Client: The target is a KTSC domain-containing protein from Enterobacterales, possibly just one domain: MEKYQNRGGNSGIVAFTTTEDSITVKFKDGWHYIYNSIRPGVTDVDHMIAMAKAGSGLHGYINRKIRNNHFHKFR

My starting minibinder is: EEIREFIKEIIDIVIKKMSKKNDKNAKKIIRKFKTLLNTLKLYGKHESVVKFVAKTAIKLGKQVAAKLSDKELEKKLKKLKKLLKKLQ

Folding the sequences together gives this model.
């Protein structure tokens, strides 16, 4: 997984992995959340990949826009 | 395990059949099944991921089998459902 830069210093996200159309996000508590073209869909996934690579905004976007619309979670 | 290989087989069948179609619906279905395959490659050691990929492949695959009137694909999806029940 790629480390999340956490430029704001206050995100619970520690790492992420991307493909062309998916992102998996690892949180401090060890949970992984899969987001892909099935859920939440390509538009949201594209935004999330950009924020992950920028190291900023991803956790807020999840809380505000995505909420529980992940494909699957695992630990 | 055997269920992972059977899921992969079903995914490959659907992608192959939909590749013969040349429309936007077929491209969307191919993307979804490629997404399922990639998820299985990345996280297929997690049983909960394998189960969820199987459930999703059955749901989407039934729609494909109905659209194509493909009884052979339908039989394979029923077999996958039986294998999934054994894991639950």
């Amino acid at each position: 997984m790629e480390k999340y830069q956490n430029r704001g210093g206050n995100s619970g996200i520690v790492a992420f992995t991307t493909t062309e159309d998916s992102i998996t996000v690892k949180f401090k508590d060890g949970w992984h959340y899969i987001y892909n073209s099935i859920r939440p869909g390509v538009t949201d996934v594209d935004h999330m990949i950009a924020m992950a690579k920028a190291g900023s905004g991803l956790h807020g976007y999840i809380n505000r826009k995505i909420r529980n619309n992940h494909f699957h979670k695992f630990r | 395990e055997e269920i992972r290989e059977f899921i992969k087989e079903i995914i490959d069948i659907v992608i192959k059949k939909m590749s013969k179609k040349n429309d936007k619906n077929a491209k969307k279905i191919i993307r979804k099944f490629k997404t399922l395959l990639n998820t299985l490659k990345l996280y297929g050691k997690h049983e909960s991921v394998v189960k969820f990929v199987a459930k999703t492949a059955i749901k989407l695959g039934k729609q494909v089998a109905a659209k194509l009137s493909d009884k052979e694909l339908e039989k394979k999806l029923k077999k996958l459902k039986k294998l999934l029940k054994k894991l639950q």

How does it sit?

Consultant: Its second and third helices lie against the target's strands and loops. On helix 2, R31, K32, T35 and L36 gather around the target's S37–I38 loop, while Y43 reaches target T24, I34 and F74. Loop residue H46 and helix 3's S48, V49, F52 and T56 line the target's F71–F74 strand. Every structure and effect here is computed, not measured.

Client: What's the predicted effect of S48K/F52A on binding?

Consultant: Strongly negative. Serine's hydrogen bonds to target H72 disappear, and alanine reaches H72 but no longer F71. Either loss could matter.

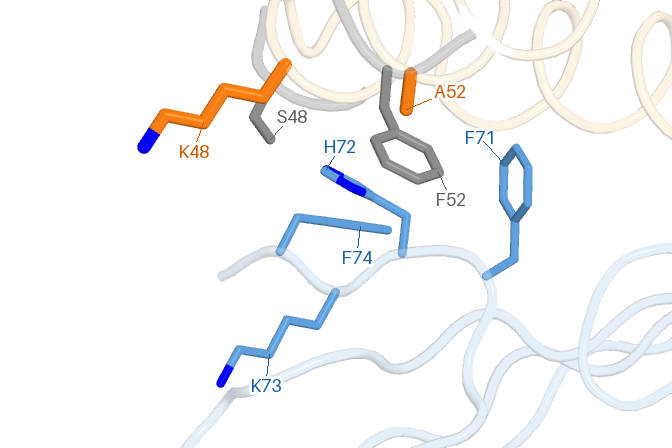
S48K/F52A beside target F71–F74, with old side chains gray, new ones orange and target residues blue. Throughout, dashed lines are the polar contacts of just the one model drawn; a bond that most other predictions lack is treated as absent in the text.

Client: Does L36E reduce predicted affinity?

Consultant: Yes, sharply. Leucine nestles against target I38 and F71, a greasy patch that probably rejects a charge. The variant has no reliable docked position.

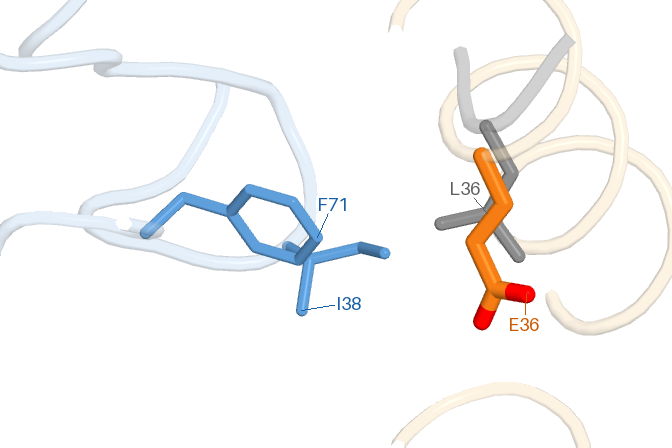
L36E with target I38 and F71.

Client: Would K32N help or hurt?

Consultant: It's predicted to help, and becomes the baseline. Asparagine keeps lysine's contact with target I38 and adds a hydrogen bond to S37, which its short amide seems to suit. Binder T35 meanwhile trades its bonds to target D21 and S37 for contact with I38.

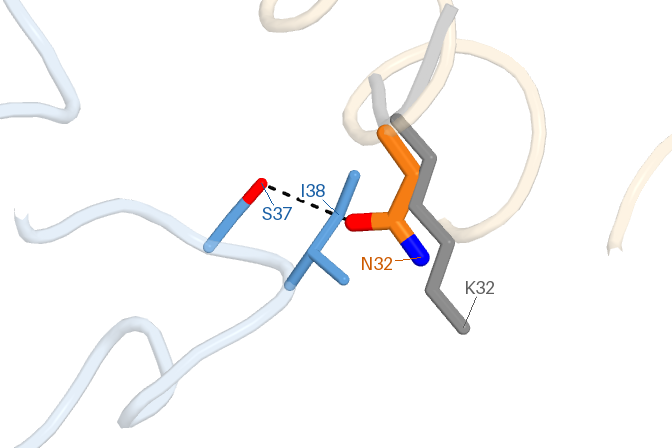
K32N with target S37 and I38.

Client: What does L42G do to binding?

Consultant: The predicted effect is negative. This helix 2 leucine only grazes target T19, and glycine makes no lasting contact. Glycine's flexibility may also weaken the helix.

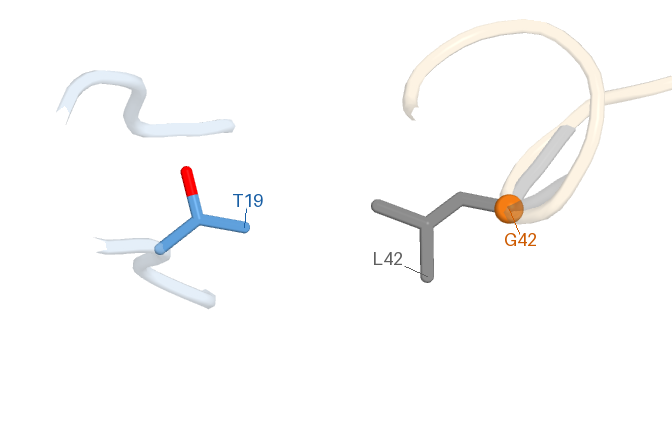
L42G with target T19.

Client: Does N32G/L42Y lower affinity?

Consultant: Yes, substantially, in the prediction. Tyrosine settles against target T19 and binder T35 regains its hydrogen bonds, but glycine loses the bond to target S37 and most contact with I38. The two mutations' shares are unclear.

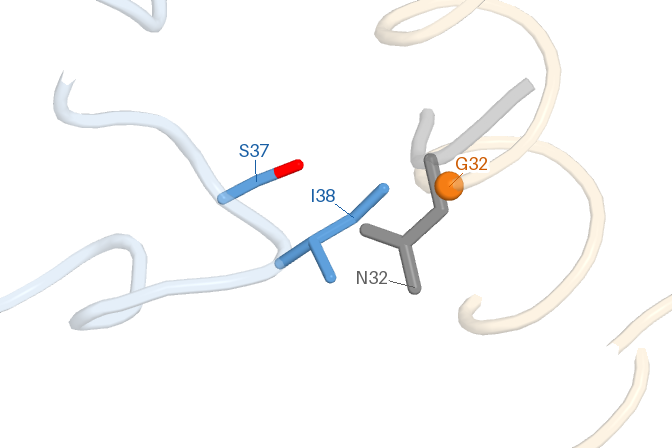
N32G with target S37 and I38.

Client: Would R31Y/Y43M/S48L help or hurt?

Consultant: It's expected to hurt badly. It replaces arginine's contacts with target S37 and V42 and removes the hydroxyls facing T24 and H72. No dependable binding arrangement emerges, so I can't apportion blame.

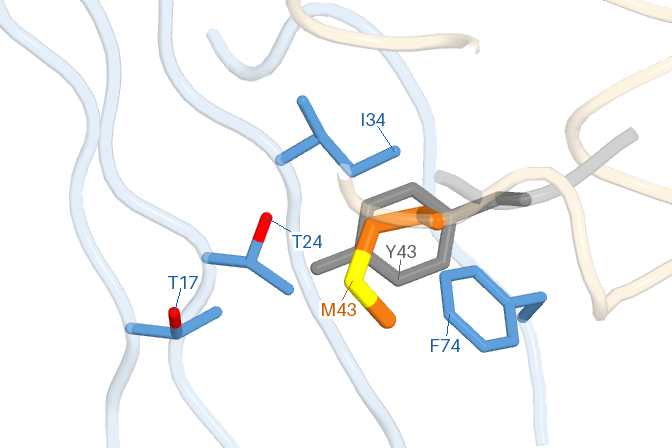
Y43M with target T17, T24, I34 and F74.

Client: And the effect of T56F?

Consultant: Strongly negative, as modelled. Threonine touches target F71, and phenylalanine reaches I38 too. However, the hydrogen bond to target S37 passes from binder N32 to T35, so the ring may nudge the interface out of place.

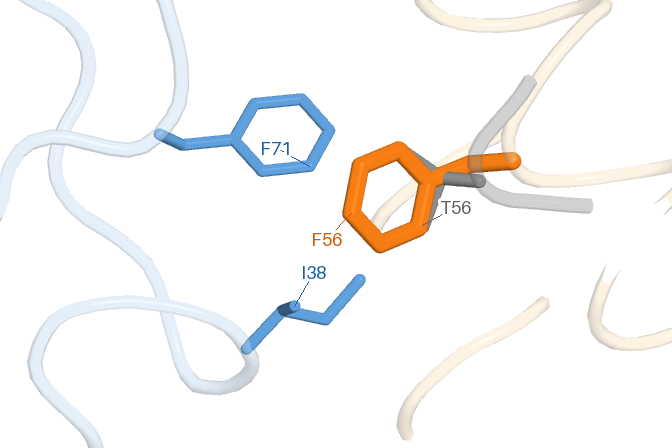
T56F with target I38 and F71.

Client: Does Y43A/F52L cost affinity?

Consultant: Yes, a large predicted loss, with uncertain docking. Two rings go at once, one against target T24, I34 and F74, the other against F71 and H72. The smaller replacements may leave too little surface covered.

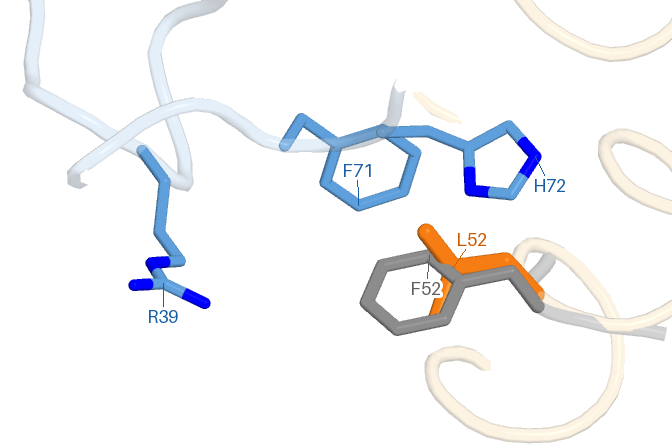
F52L with target R39, F71 and H72.

Client: Would T35V/Y43W help or hurt?

Consultant: The prediction says help, so both join the baseline. Valine keeps target N36 and exchanges I38 for D21. Tryptophan keeps F74 and a hydrogen bond to T24, exchanging I34 for M1. Binder R31 also gains target D21, and binder L42 gains T17. The broad indole, with its hydrogen-bond donor, plausibly suits this partly polar surface, though neither mutation is tested alone.

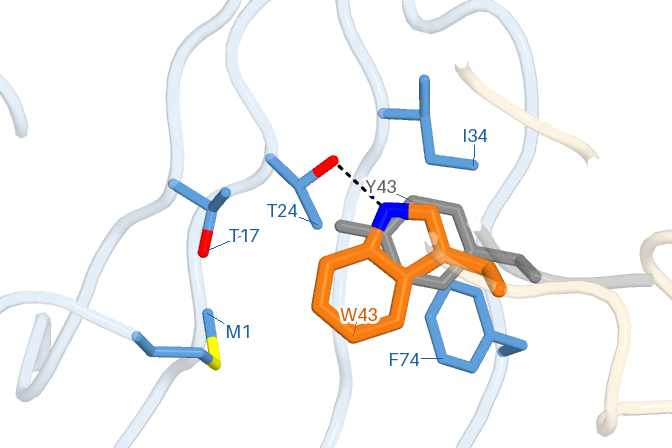
Y43W with target M1, T17, T24, I34 and F74.

Client: What's the effect of L42F/F52L/L60T?

Consultant: Very negative, by prediction. Position 42 shifts from target T17 to T19, leucine 52 retains F71 and H72, and position 60 loses its faint touch on I38. Binder S48 loses its backbone hydrogen bond to H72, and T56 loses target F71, suggesting that helix 3 sits less well.

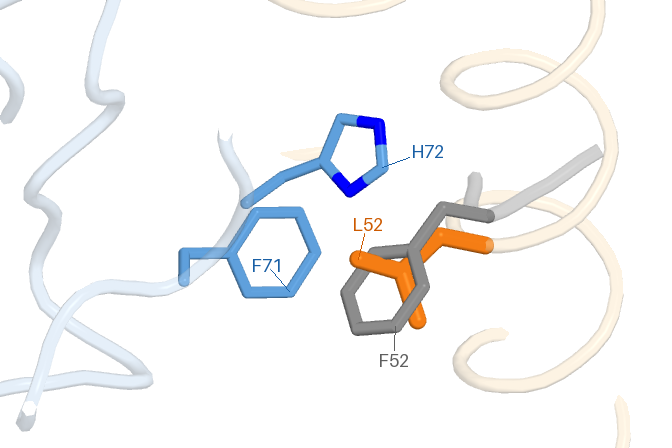
F52L with target F71 and H72.

Client: Does R31Y alone reduce affinity?

Consultant: Yes, the computed drop is large. Tyrosine adds a hydrogen bond to target D21 and keeps S37, but loses V42, while binder V35 loses D21. Arginine's reach and positive charge near that aspartate may be worth more than the new bond.

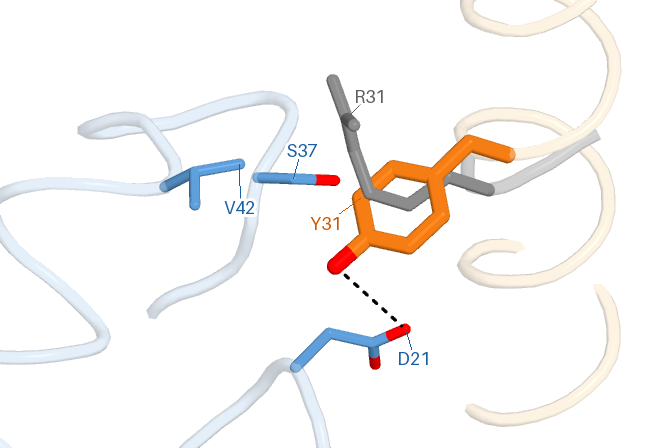
R31Y with target D21, S37 and V42.

Client: Would S48K by itself help or hurt?

Consultant: It's predicted to hurt a lot. Lysine merely brushes target H72, losing both the side-chain and backbone hydrogen bonds. Binder R31 and V35 also leave target D21. A small residue probably allows the close approach those bonds require.

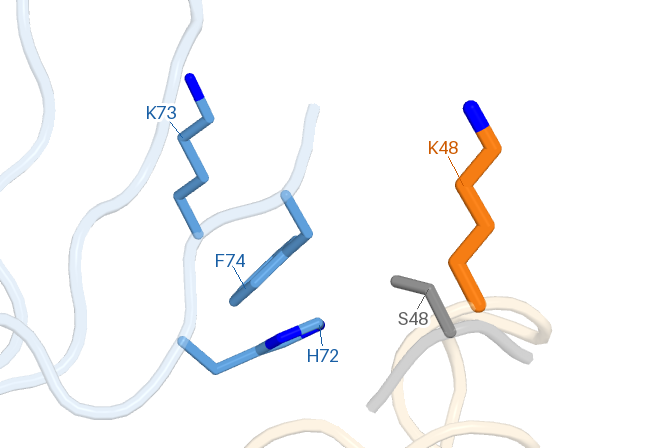
S48K with target H72, K73 and F74.

Client: How does R31N/H46L/S48V affect binding?

Consultant: Very negatively in the model, which can't place the binder with confidence. The mutations alter contacts with target D21, S37 and V42, with F74, and with H72, respectively, so no single cause stands out.

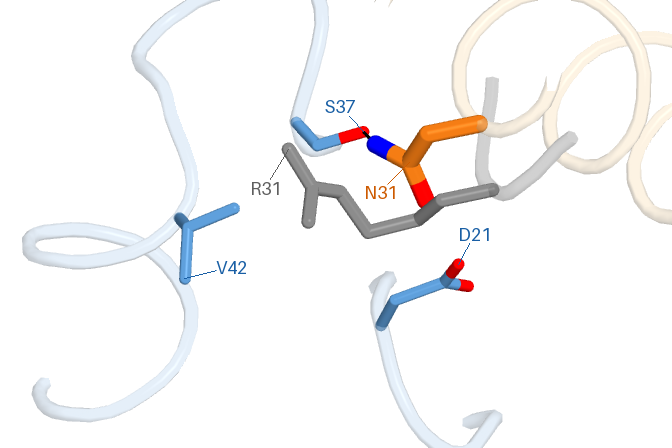
R31N with target D21, S37 and V42.

Client: Does L36N weaken binding?

Consultant: Yes, greatly, as computed. Asparagine loses target I38 and scarcely reaches F71. Some contacts form elsewhere, but binder R31 loses all its partners. Since glutamate also fares poorly, this site appears to need hydrophobicity.

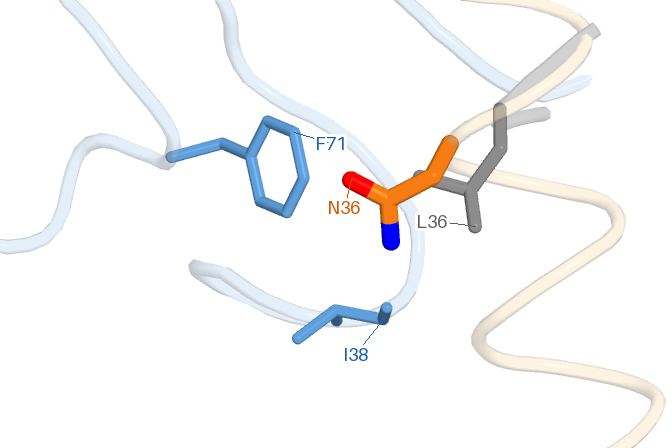
L36N with target I38 and F71.

Client: Would V35P/N38Q/F52M help or hurt?

Consultant: I'd expect it to hurt considerably. Glutamine turns slight contact with target T19 into a hydrogen bond, and methionine keeps F71 and H72, but proline only skims D21, N36 and S37. Proline could distort helix 2, though its effect isn't isolated.

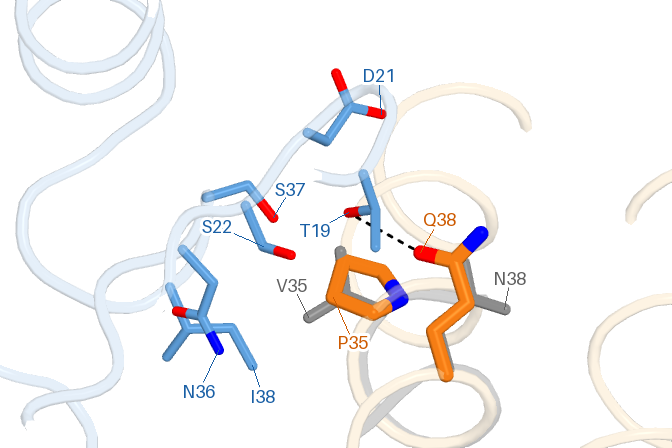
V35P/N38Q with target T19, D21, S22, N36, S37 and I38.

Client: What's the effect of I10V/N38D/F52Q?

Consultant: Positive in the prediction, and all three enter the baseline. Position 10, on helix 1, stays clear of the target. Aspartate hydrogen-bonds to target T19, which asparagine only grazes, and glutamine preserves phenylalanine's contacts with F71 and H72. The new bond may contribute, but glutamine 38 makes one too in a much poorer variant, so the credit remains open.

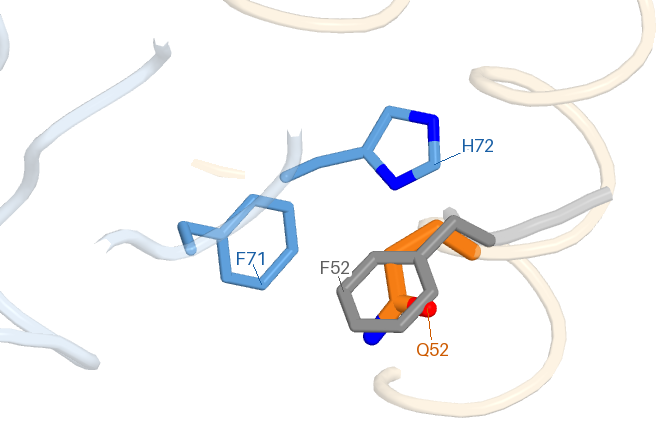
F52Q with target F71 and H72.

Client: Does S48R reduce affinity?

Consultant: Yes, it's predicted to. Like lysine, arginine gives up the hydrogen bonds to target H72 and hardly contacts it, again suggesting a poor fit for a long, positive side chain.

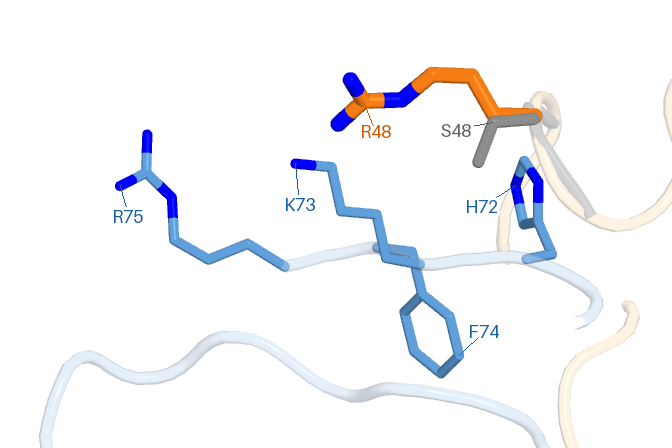
S48R with target H72, K73, F74 and R75.

Client: Which design comes out best?

Consultant: The one carrying I10V/K32N/T35V/N38D/Y43W/F52Q, predicted to bind far better than the start, with a confidently modelled interface: EEIREFIKEVIDIVIKKMSKKNDKNAKKIIRNFKVLLDTLKLWGKHESVVKQVAKTAIKLGKQVAAKLSDKELEKKLKKLKKLLKKLQ

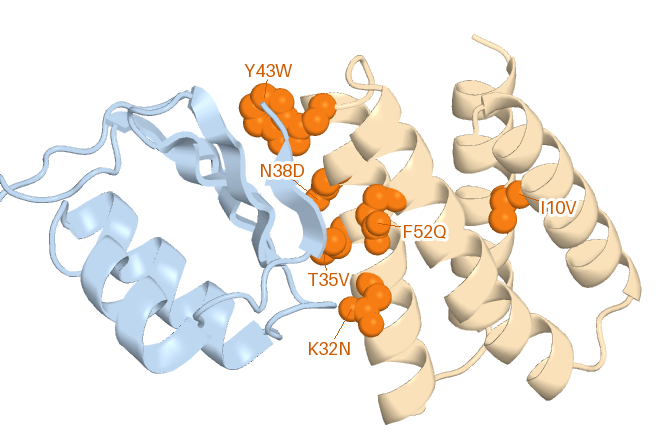
The final complex, with the target pale blue, the binder pale orange and side chains that differ from the start as orange spheres.

Client: So what does this target want?

Consultant: The predictions favor a hydrophobic leucine at binder position 36 against target I38 and F71, and a small serine at 48 to hydrogen-bond with H72. Around target S37, they favor long, positive R31 and the short amide of N32. Single mutations support each of these choices.

The binder's V35 beside target D21 and N36, D38 bonding to T19, and W43 spanning M1, T24 and F74 are favored in combination. So is Q52 against target F71 and H72, where a ring appears unnecessary. Binder H46, V49 and compact T56 complete the cover of that strand.

Avoid polar residues at binder position 36, long positive ones at 48, tyrosine at 31, phenylalanine at 56 and glycine at 42, and be wary of proline within helix 2. An added contact can still come with weaker predicted binding when existing ones are lost.